A minibinder against a Chloroflexota PadR domain

The target is the transcription regulator PadR N-terminal domain-containing protein from a Chloroflexota bacterium: MKLFLFINRGKTMYISEPAEYAILGLLESQPMHGYEMFQQFKNGALGQIVHLEMSQMYAFLKKLERLMYIEAQLETQGLRPPRKIFHLTAHSG

The starting design is a 63-residue minibinder: MTMFEDIVKLLMKELGPEEAEAFNQLMKGYRVLKERYKKAGPSDDEILEPIIDAVMDKLDSLQ

Co-folded model of the target and the binder:
Amino acid sequence: MKLFLFINRGKTMYISEPAEYAILGLLESQPMHGYEMFQQFKNGALGQIVHLEMSQMYAFLKKLERLMYIEAQLETQGLRPPRKIFHLTAHSG
Amino acid sequence: MTMFEDIVKLLMKELGPEEAEAFNQLMKGYRVLKERYKKAGPSDDEILEPIIDAVMDKLDSLQ
């Protein structure tokens, strides 16, 4: 465990956790709201392998945004509060 | 497909159908990264290592 954490410290700018791969895989299929993603981890097949609390999922989303793999748009619907919808960025290496 | 992708798919055949579908979703994420990194990012080994570790951990827990 300690060696794994040390290696991960050296890779903080890269994707290194199964949950991060799962989020990217979900968004490859379609843009998603955060609550839809969480339902996939809670109720879908992903829950068999990847166990996430909601706060952990949003922490991973923040990391993926920081690394420019995903971005969010605010979805407005009249008088309702806006909701974030996440999608894969167009990567221009 | 890389040798590591083949290894993951072979190991996934030992999983039940729900676990295999979950790891298929992880492999979609790997393919997104592979297409985006091409030359400038970590190697395929570095990207796939966490997925292989998760598959092996799951197989160990099933036995």

The site is a largely helical face of the target. P18, Y21, A22, L24, G25 and L26 form its middle, with A45, L46, Q48 and I49 on one side and Y14, I15, Y69 and L88 on the other. The binder lays its second helix across this face, helped by its third helix and the loop between them. All structures here are models, and each gain, loss or tie in binding is calculated rather than measured. Every mutant is made from, and compared with, the best design so far, called the incumbent. Substitutions always refer to the binder.

The first mutant is E18→S, in helix 2, where the glutamate rests against target Q48. Predicted binding is essentially unchanged, and the starting design remains the incumbent. The serine only grazes target A45 and Q48, which suggests that the longer side chain contributes little at this edge of the site.

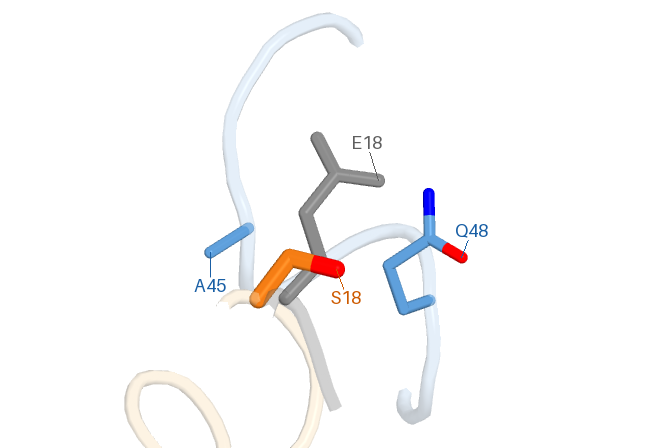
Binder E18→S beside target A45 and Q48, with the old side chain gray, the new one orange and target residues blue. These views use one predicted model apiece and draw its polar contacts as dashes; a bond that most other predictions lack is treated as absent in the text.

Next, G29→S, L33→G and R36→K are combined in helix 2. The glycine lightly brushes target Y21, L24 and G25, the leucine sits among target I15, Y21, L24 and Y69, and the arginine leans on target Y69 and hydrogen-bonds to target T89. This mutant ranks far worse and has no reliable modelled position on the target. Crowding at 29, lost hydrophobic contact at 33 and lost hydrogen bonds at 36 could each contribute.

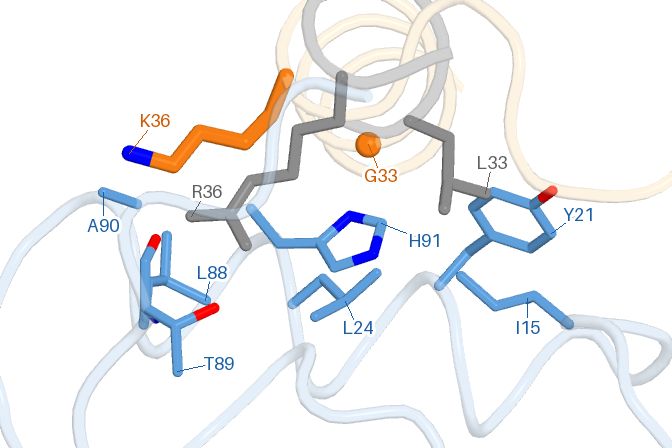
Binder R36→K and L33→G with target I15, Y21, L24 and T89.

A22→S and Y37→Q alter opposite ends of the same helix. The alanine nestles against target A45, L46 and I49, while the tyrosine contacts target Y69. Predicted affinity decreases, and the placement of the binder becomes uncertain. Both substitutions put a more polar group against a hydrophobic surface, a plausible cost that cannot be assigned to either alone.

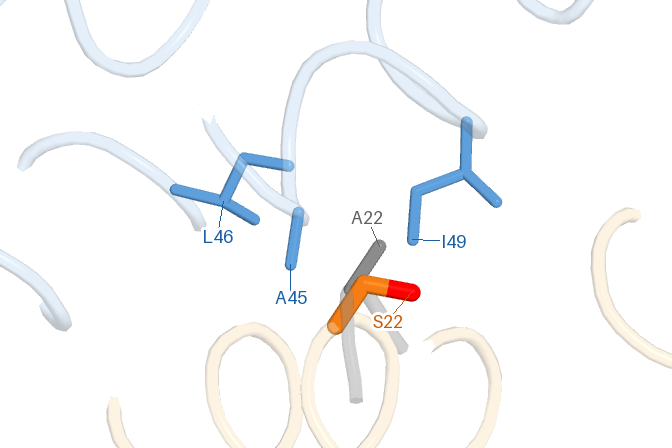
Binder A22→S with target A45, L46 and I49.

G29→S returns with L33→D, again changing the glycine near target G25 and the leucine among target I15, Y21, L24 and Y69. The pair is predicted to be strongly deleterious, and no dependable bound structure emerges. Aspartate would have to shed water to enter these nonpolar surroundings, although the serine may also be responsible.

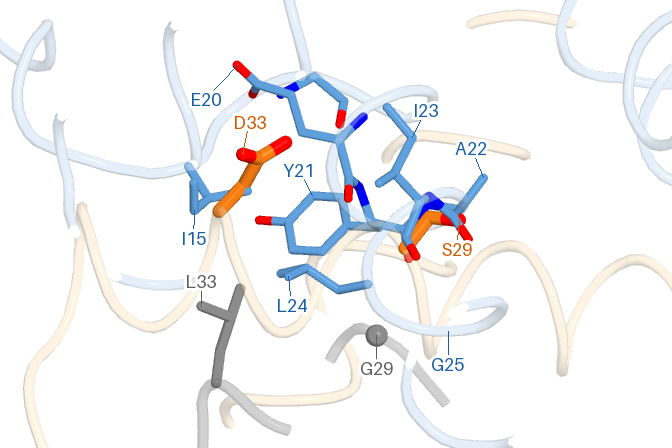
Binder L33→D and G29→S, overlaid on the earlier design's pose, near target I15, Y21, L24 and G25.

In helix 3, A54→S replaces an alanine that just reaches target P18. The substitution is predicted to be neutral and is not kept. Serine makes the same faint contact, so there is apparently room for a hydroxyl but little to gain from it.

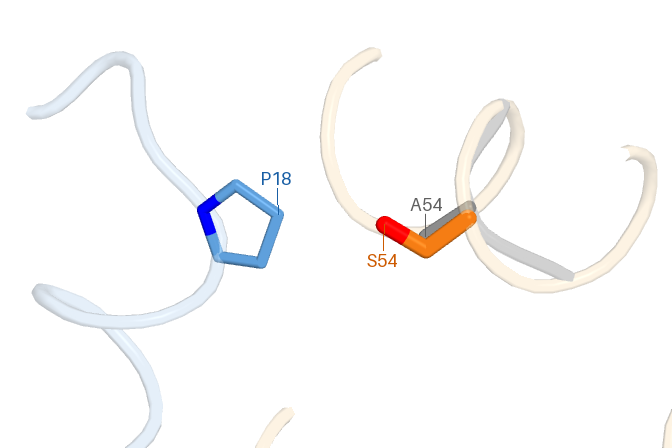
Binder A54→S next to target P18.

L26→Y and L33→E change two leucines of helix 2. The first lies on target P18, Y21 and A22, and the second is the one among target I15, Y21, L24 and Y69. This mutant is predicted to bind much more weakly, with no trustworthy pose. A rigid ring may be too bulky at 26, and a carboxylate probably suits 33 poorly, but their effects are not separated.

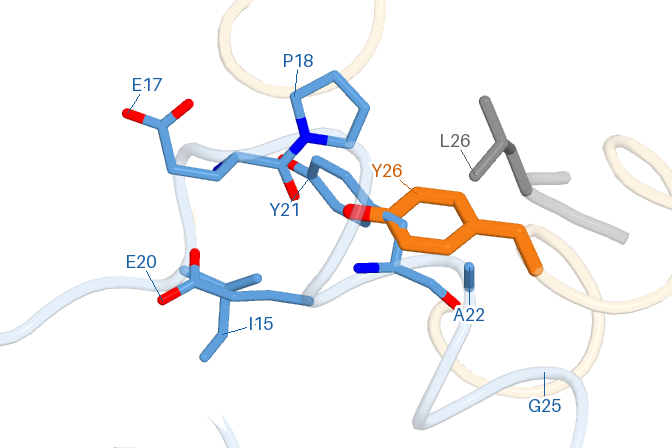
Binder L26→Y, overlaid on the earlier design's pose, among target P18, Y21 and A22.

G29→E, on its own, adds a side chain where the binder passes over target Y21, L24 and G25. Predicted binding is greatly reduced, and the model cannot settle on a complex. The glycine's sparse contacts probably reflect a close approach between helices, with no space for a long, charged group. Both serine-containing mutants at this position fit that reading, though neither isolates the serine.

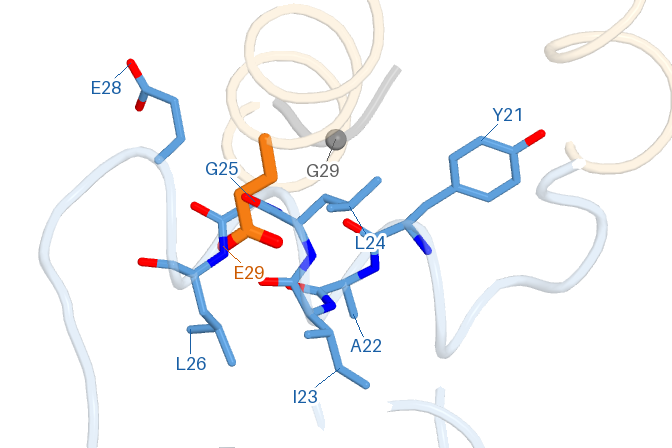
Binder G29→E, overlaid on the earlier design's pose, facing target Y21, L24 and G25.

L33→V shortens the side chain that meets target I15, Y21, L24 and Y69. Predicted affinity increases, and this mutant becomes the incumbent. Valine retains target I15, Y21 and Y69 and gives up L24. The contacts do not explain the gain, but a compact hydrophobic group may let the helix seat more comfortably while covering surface that glycine or an acid would serve poorly.

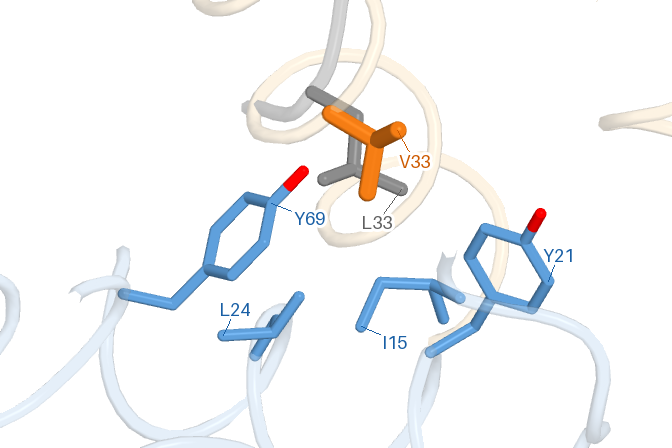
Binder L33→V with target I15, Y21, L24 and Y69.

E18→L changes a glutamate that, in the incumbent, only skims target A45 and Q48. The mutant ranks about the same and is set aside. Leucine makes fuller contact with both, while binder F23 and L26 lose touch with target I49. The changes may offset each other, or this edge position may simply matter little, as the serine suggests.

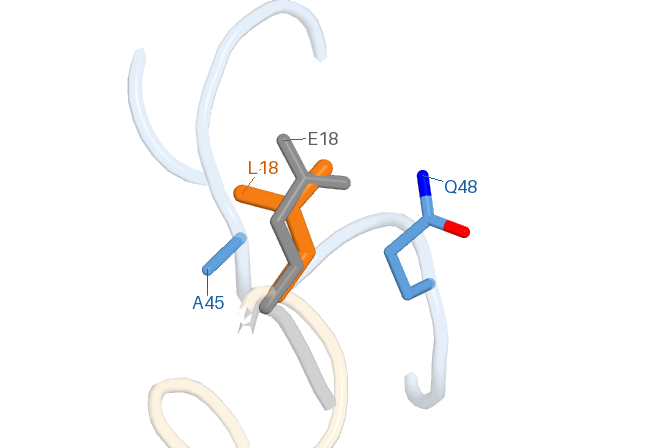
Binder E18→L beside target A45 and Q48.

L26→M is paired with P42→K. The leucine now touches target P18, Y21, A22 and I49, and the proline, in the loop after helix 2, touches target Y14. Predicted binding is improved, and both substitutions are carried forward. Each new residue keeps its predecessor's partners. Nearby, binder Y37 gains a hydrogen bond to the backbone of target I15, binder A40 reaches target Y14, and binder R36 trades a backbone hydrogen bond with target M68 for one with L67. A flexible methionine and a less constrained loop could each ease the fit.

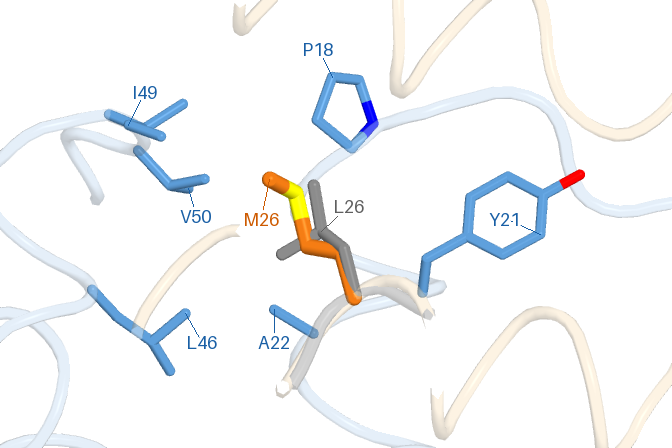
Binder L26→M among target P18, Y21, A22 and I49.

R36→I and Y37→V come next. The arginine lies on target Y69 and bonds to the backbone of target L67, while the tyrosine lies on target Y14 and bonds to the backbone of target I15. Predicted affinity falls sharply, leaving no credible docked arrangement. These short, branched side chains cannot form hydrogen bonds and probably lack the reach to cover the same target loops.

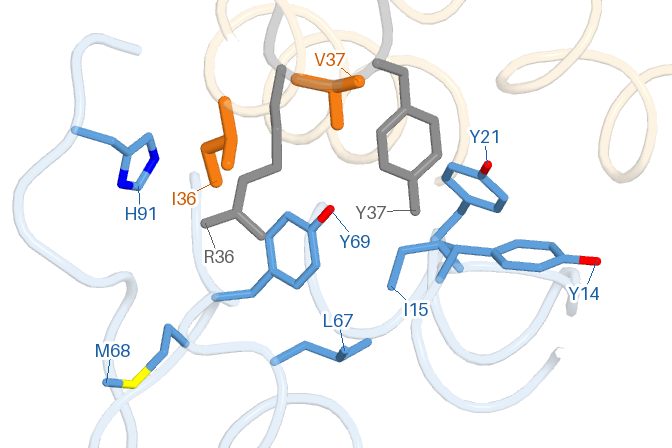
Binder R36→I and Y37→V with target Y14, I15, L67 and Y69.

D6→K, A22→V and Q25→I are made together. The aspartate, in helix 1, has no lasting contact with the target. The alanine touches target L46 and I49, and the glutamine touches target L46. The combination is predicted to be beneficial and becomes the incumbent. Binder K6 stays clear of the target, binder V22 adds target A45, and binder I25 settles onto target A22, G25 and L26. Covering that nonpolar patch with isoleucine is an appealing explanation, though no mutant tests it alone.

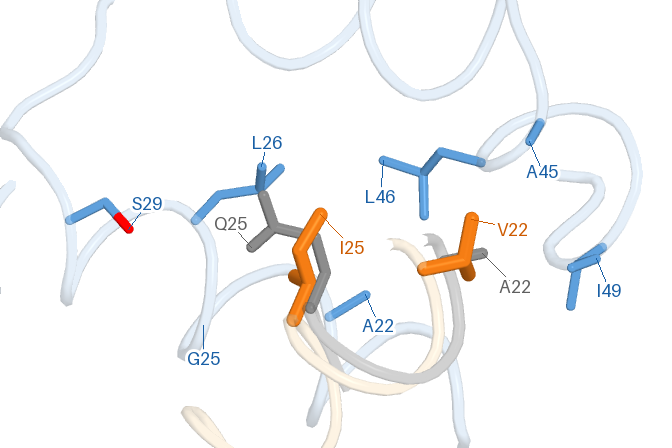
Binder Q25→I and A22→V with target A22, G25, L26, A45, L46 and I49.

E19→S accompanies the reversion V22→A. The glutamate rests on target I49, and the valine on target A45, L46 and I49. This mutant ranks better and takes over as incumbent. The serine only brushes target Q48 and I49, the alanine keeps target L46 and I49, and binder E18 and E21 regain contact with target A45. Smaller side chains may let this end of the helix sit closer, or removing a charge beside target I49 may help. The valine was evidently not needed for the previous gain to persist.

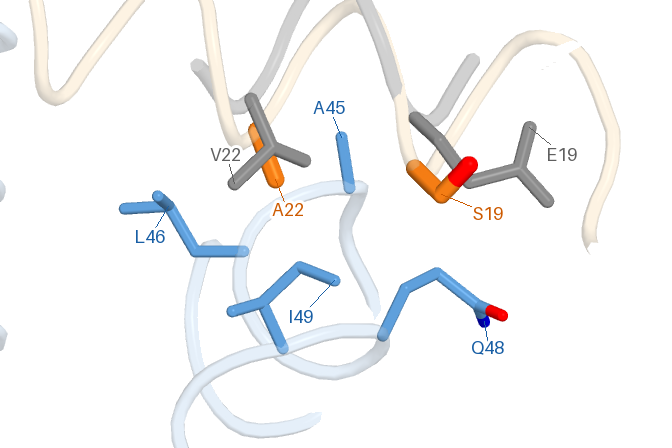
Binder V22→A and E19→S with target A45, L46, Q48 and I49.

Another mutant combines E18→Y, R31→P and E46→D. Binder E18 touches target A45 and Q48, whereas the other two residues make no regular contact with the target. Predicted binding is much reduced. The tyrosine keeps both partners and adds a hydrogen bond to the backbone of target G44, while binder R36 loses one to the backbone of target H91. Proline is the likeliest cause, since it cannot donate the backbone hydrogen bond needed in the middle of helix 2, but it is not tested separately.

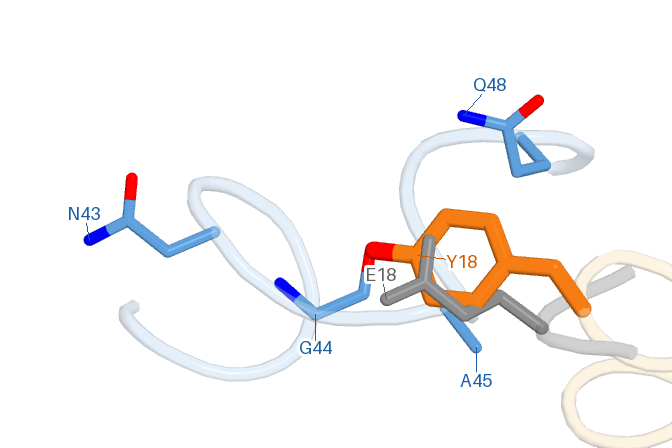
Binder E18→Y near target G44, A45 and Q48.

Y37→M replaces the ring that contacts target Y14 and I15 and hydrogen-bonds to the I15 backbone. The mutant is predicted to bind more tightly and becomes the incumbent. Methionine keeps both neighbors without the hydrogen bond, and binder V33 loses contact with target I15. Contacts alone do not account for the gain. A long, pliable, nonpolar chain may suit this surface, unlike the polar glutamine or short valine tried in earlier pairs.

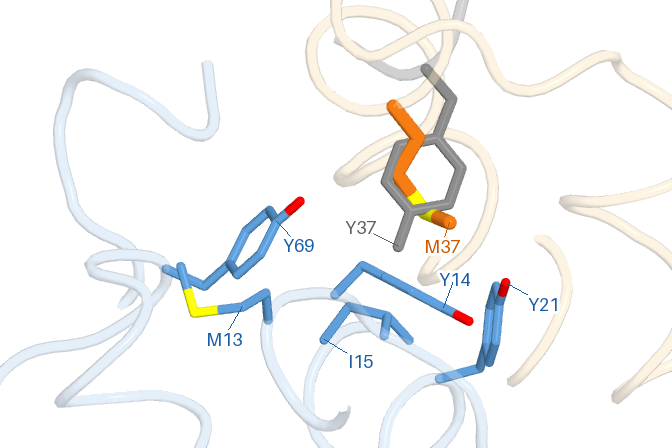
Binder Y37→M against target Y14 and I15.

A22→H and Y30→Q change the alanine against target L46 and I49 and a tyrosine against target Y21. The pair ranks far worse and is dropped. Histidine hydrogen-bonds to the backbone of target A45 and L46 but leaves I49, and glutamine still touches target Y21. Farther along, binder V32 loses target L88 and binder R36 loses its bond to target L67. The bulky histidine may displace the helix, and glutamine may cover target Y21 less well than a ring does.

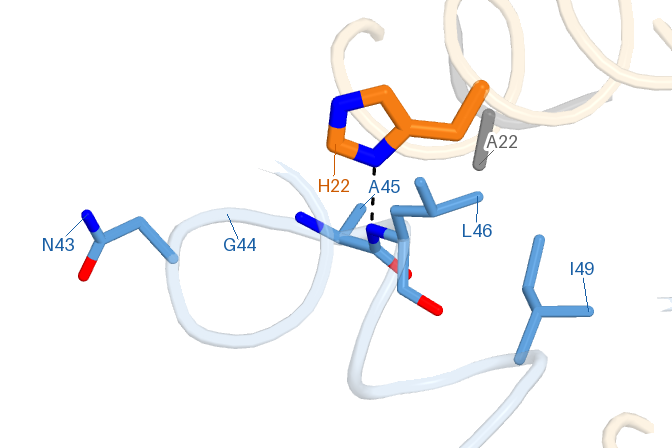
Binder A22→H with target A45, L46 and I49.

The best design overall is the Y37→M mutant, which also carries D6→K, E19→S, Q25→I, L26→M, L33→V and P42→K. It ranks far better than the start, and its interface is modelled with confidence. Its sequence is: MTMFEKIVKLLMKELGPESAEAFNIMMKGYRVVKERMKKAGKSDDEILEPIIDAVMDKLDSLQ

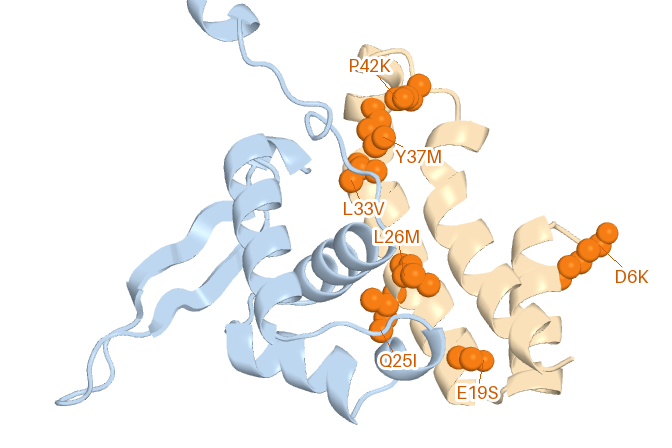
The final complex, with the target pale blue, the binder pale orange and side chains that differ from the start as orange spheres.

The predictions favor an unbroken helix 2 with a closely fitted, mostly nonpolar face. Glycine at binder 29 appears to allow the close approach, and a small nonpolar residue at binder 22 suits target L46 and I49. The clearest single gains are valine at binder 33, against target Y69, and methionine at binder 37, against target Y14 and I15. Isoleucine at binder 25 and methionine at binder 26 cover the middle of the site, though their support comes from combined substitutions, as does that for binder S19 and K42. Binder R36 is worth keeping for its hydrogen bonds to the backbone of target L67 and M68. Binder Y30, I47, P50 and I51 surround target Y21, and binder V32 meets target E28 and L88, although none of these is tested alone. Binder positions 18 and 54 tolerate some change without predicted benefit.

The predictions disfavor a long, charged side chain at binder 29. With less certainty, they also argue against glycine or acids at 33, polar or bulky groups at 22, tyrosine at 26, short branched residues at 36 and 37, and proline within helix 2. Extra hydrogen bonds do not by themselves raise predicted affinity at this site, where side-chain size and fit appear to count for more.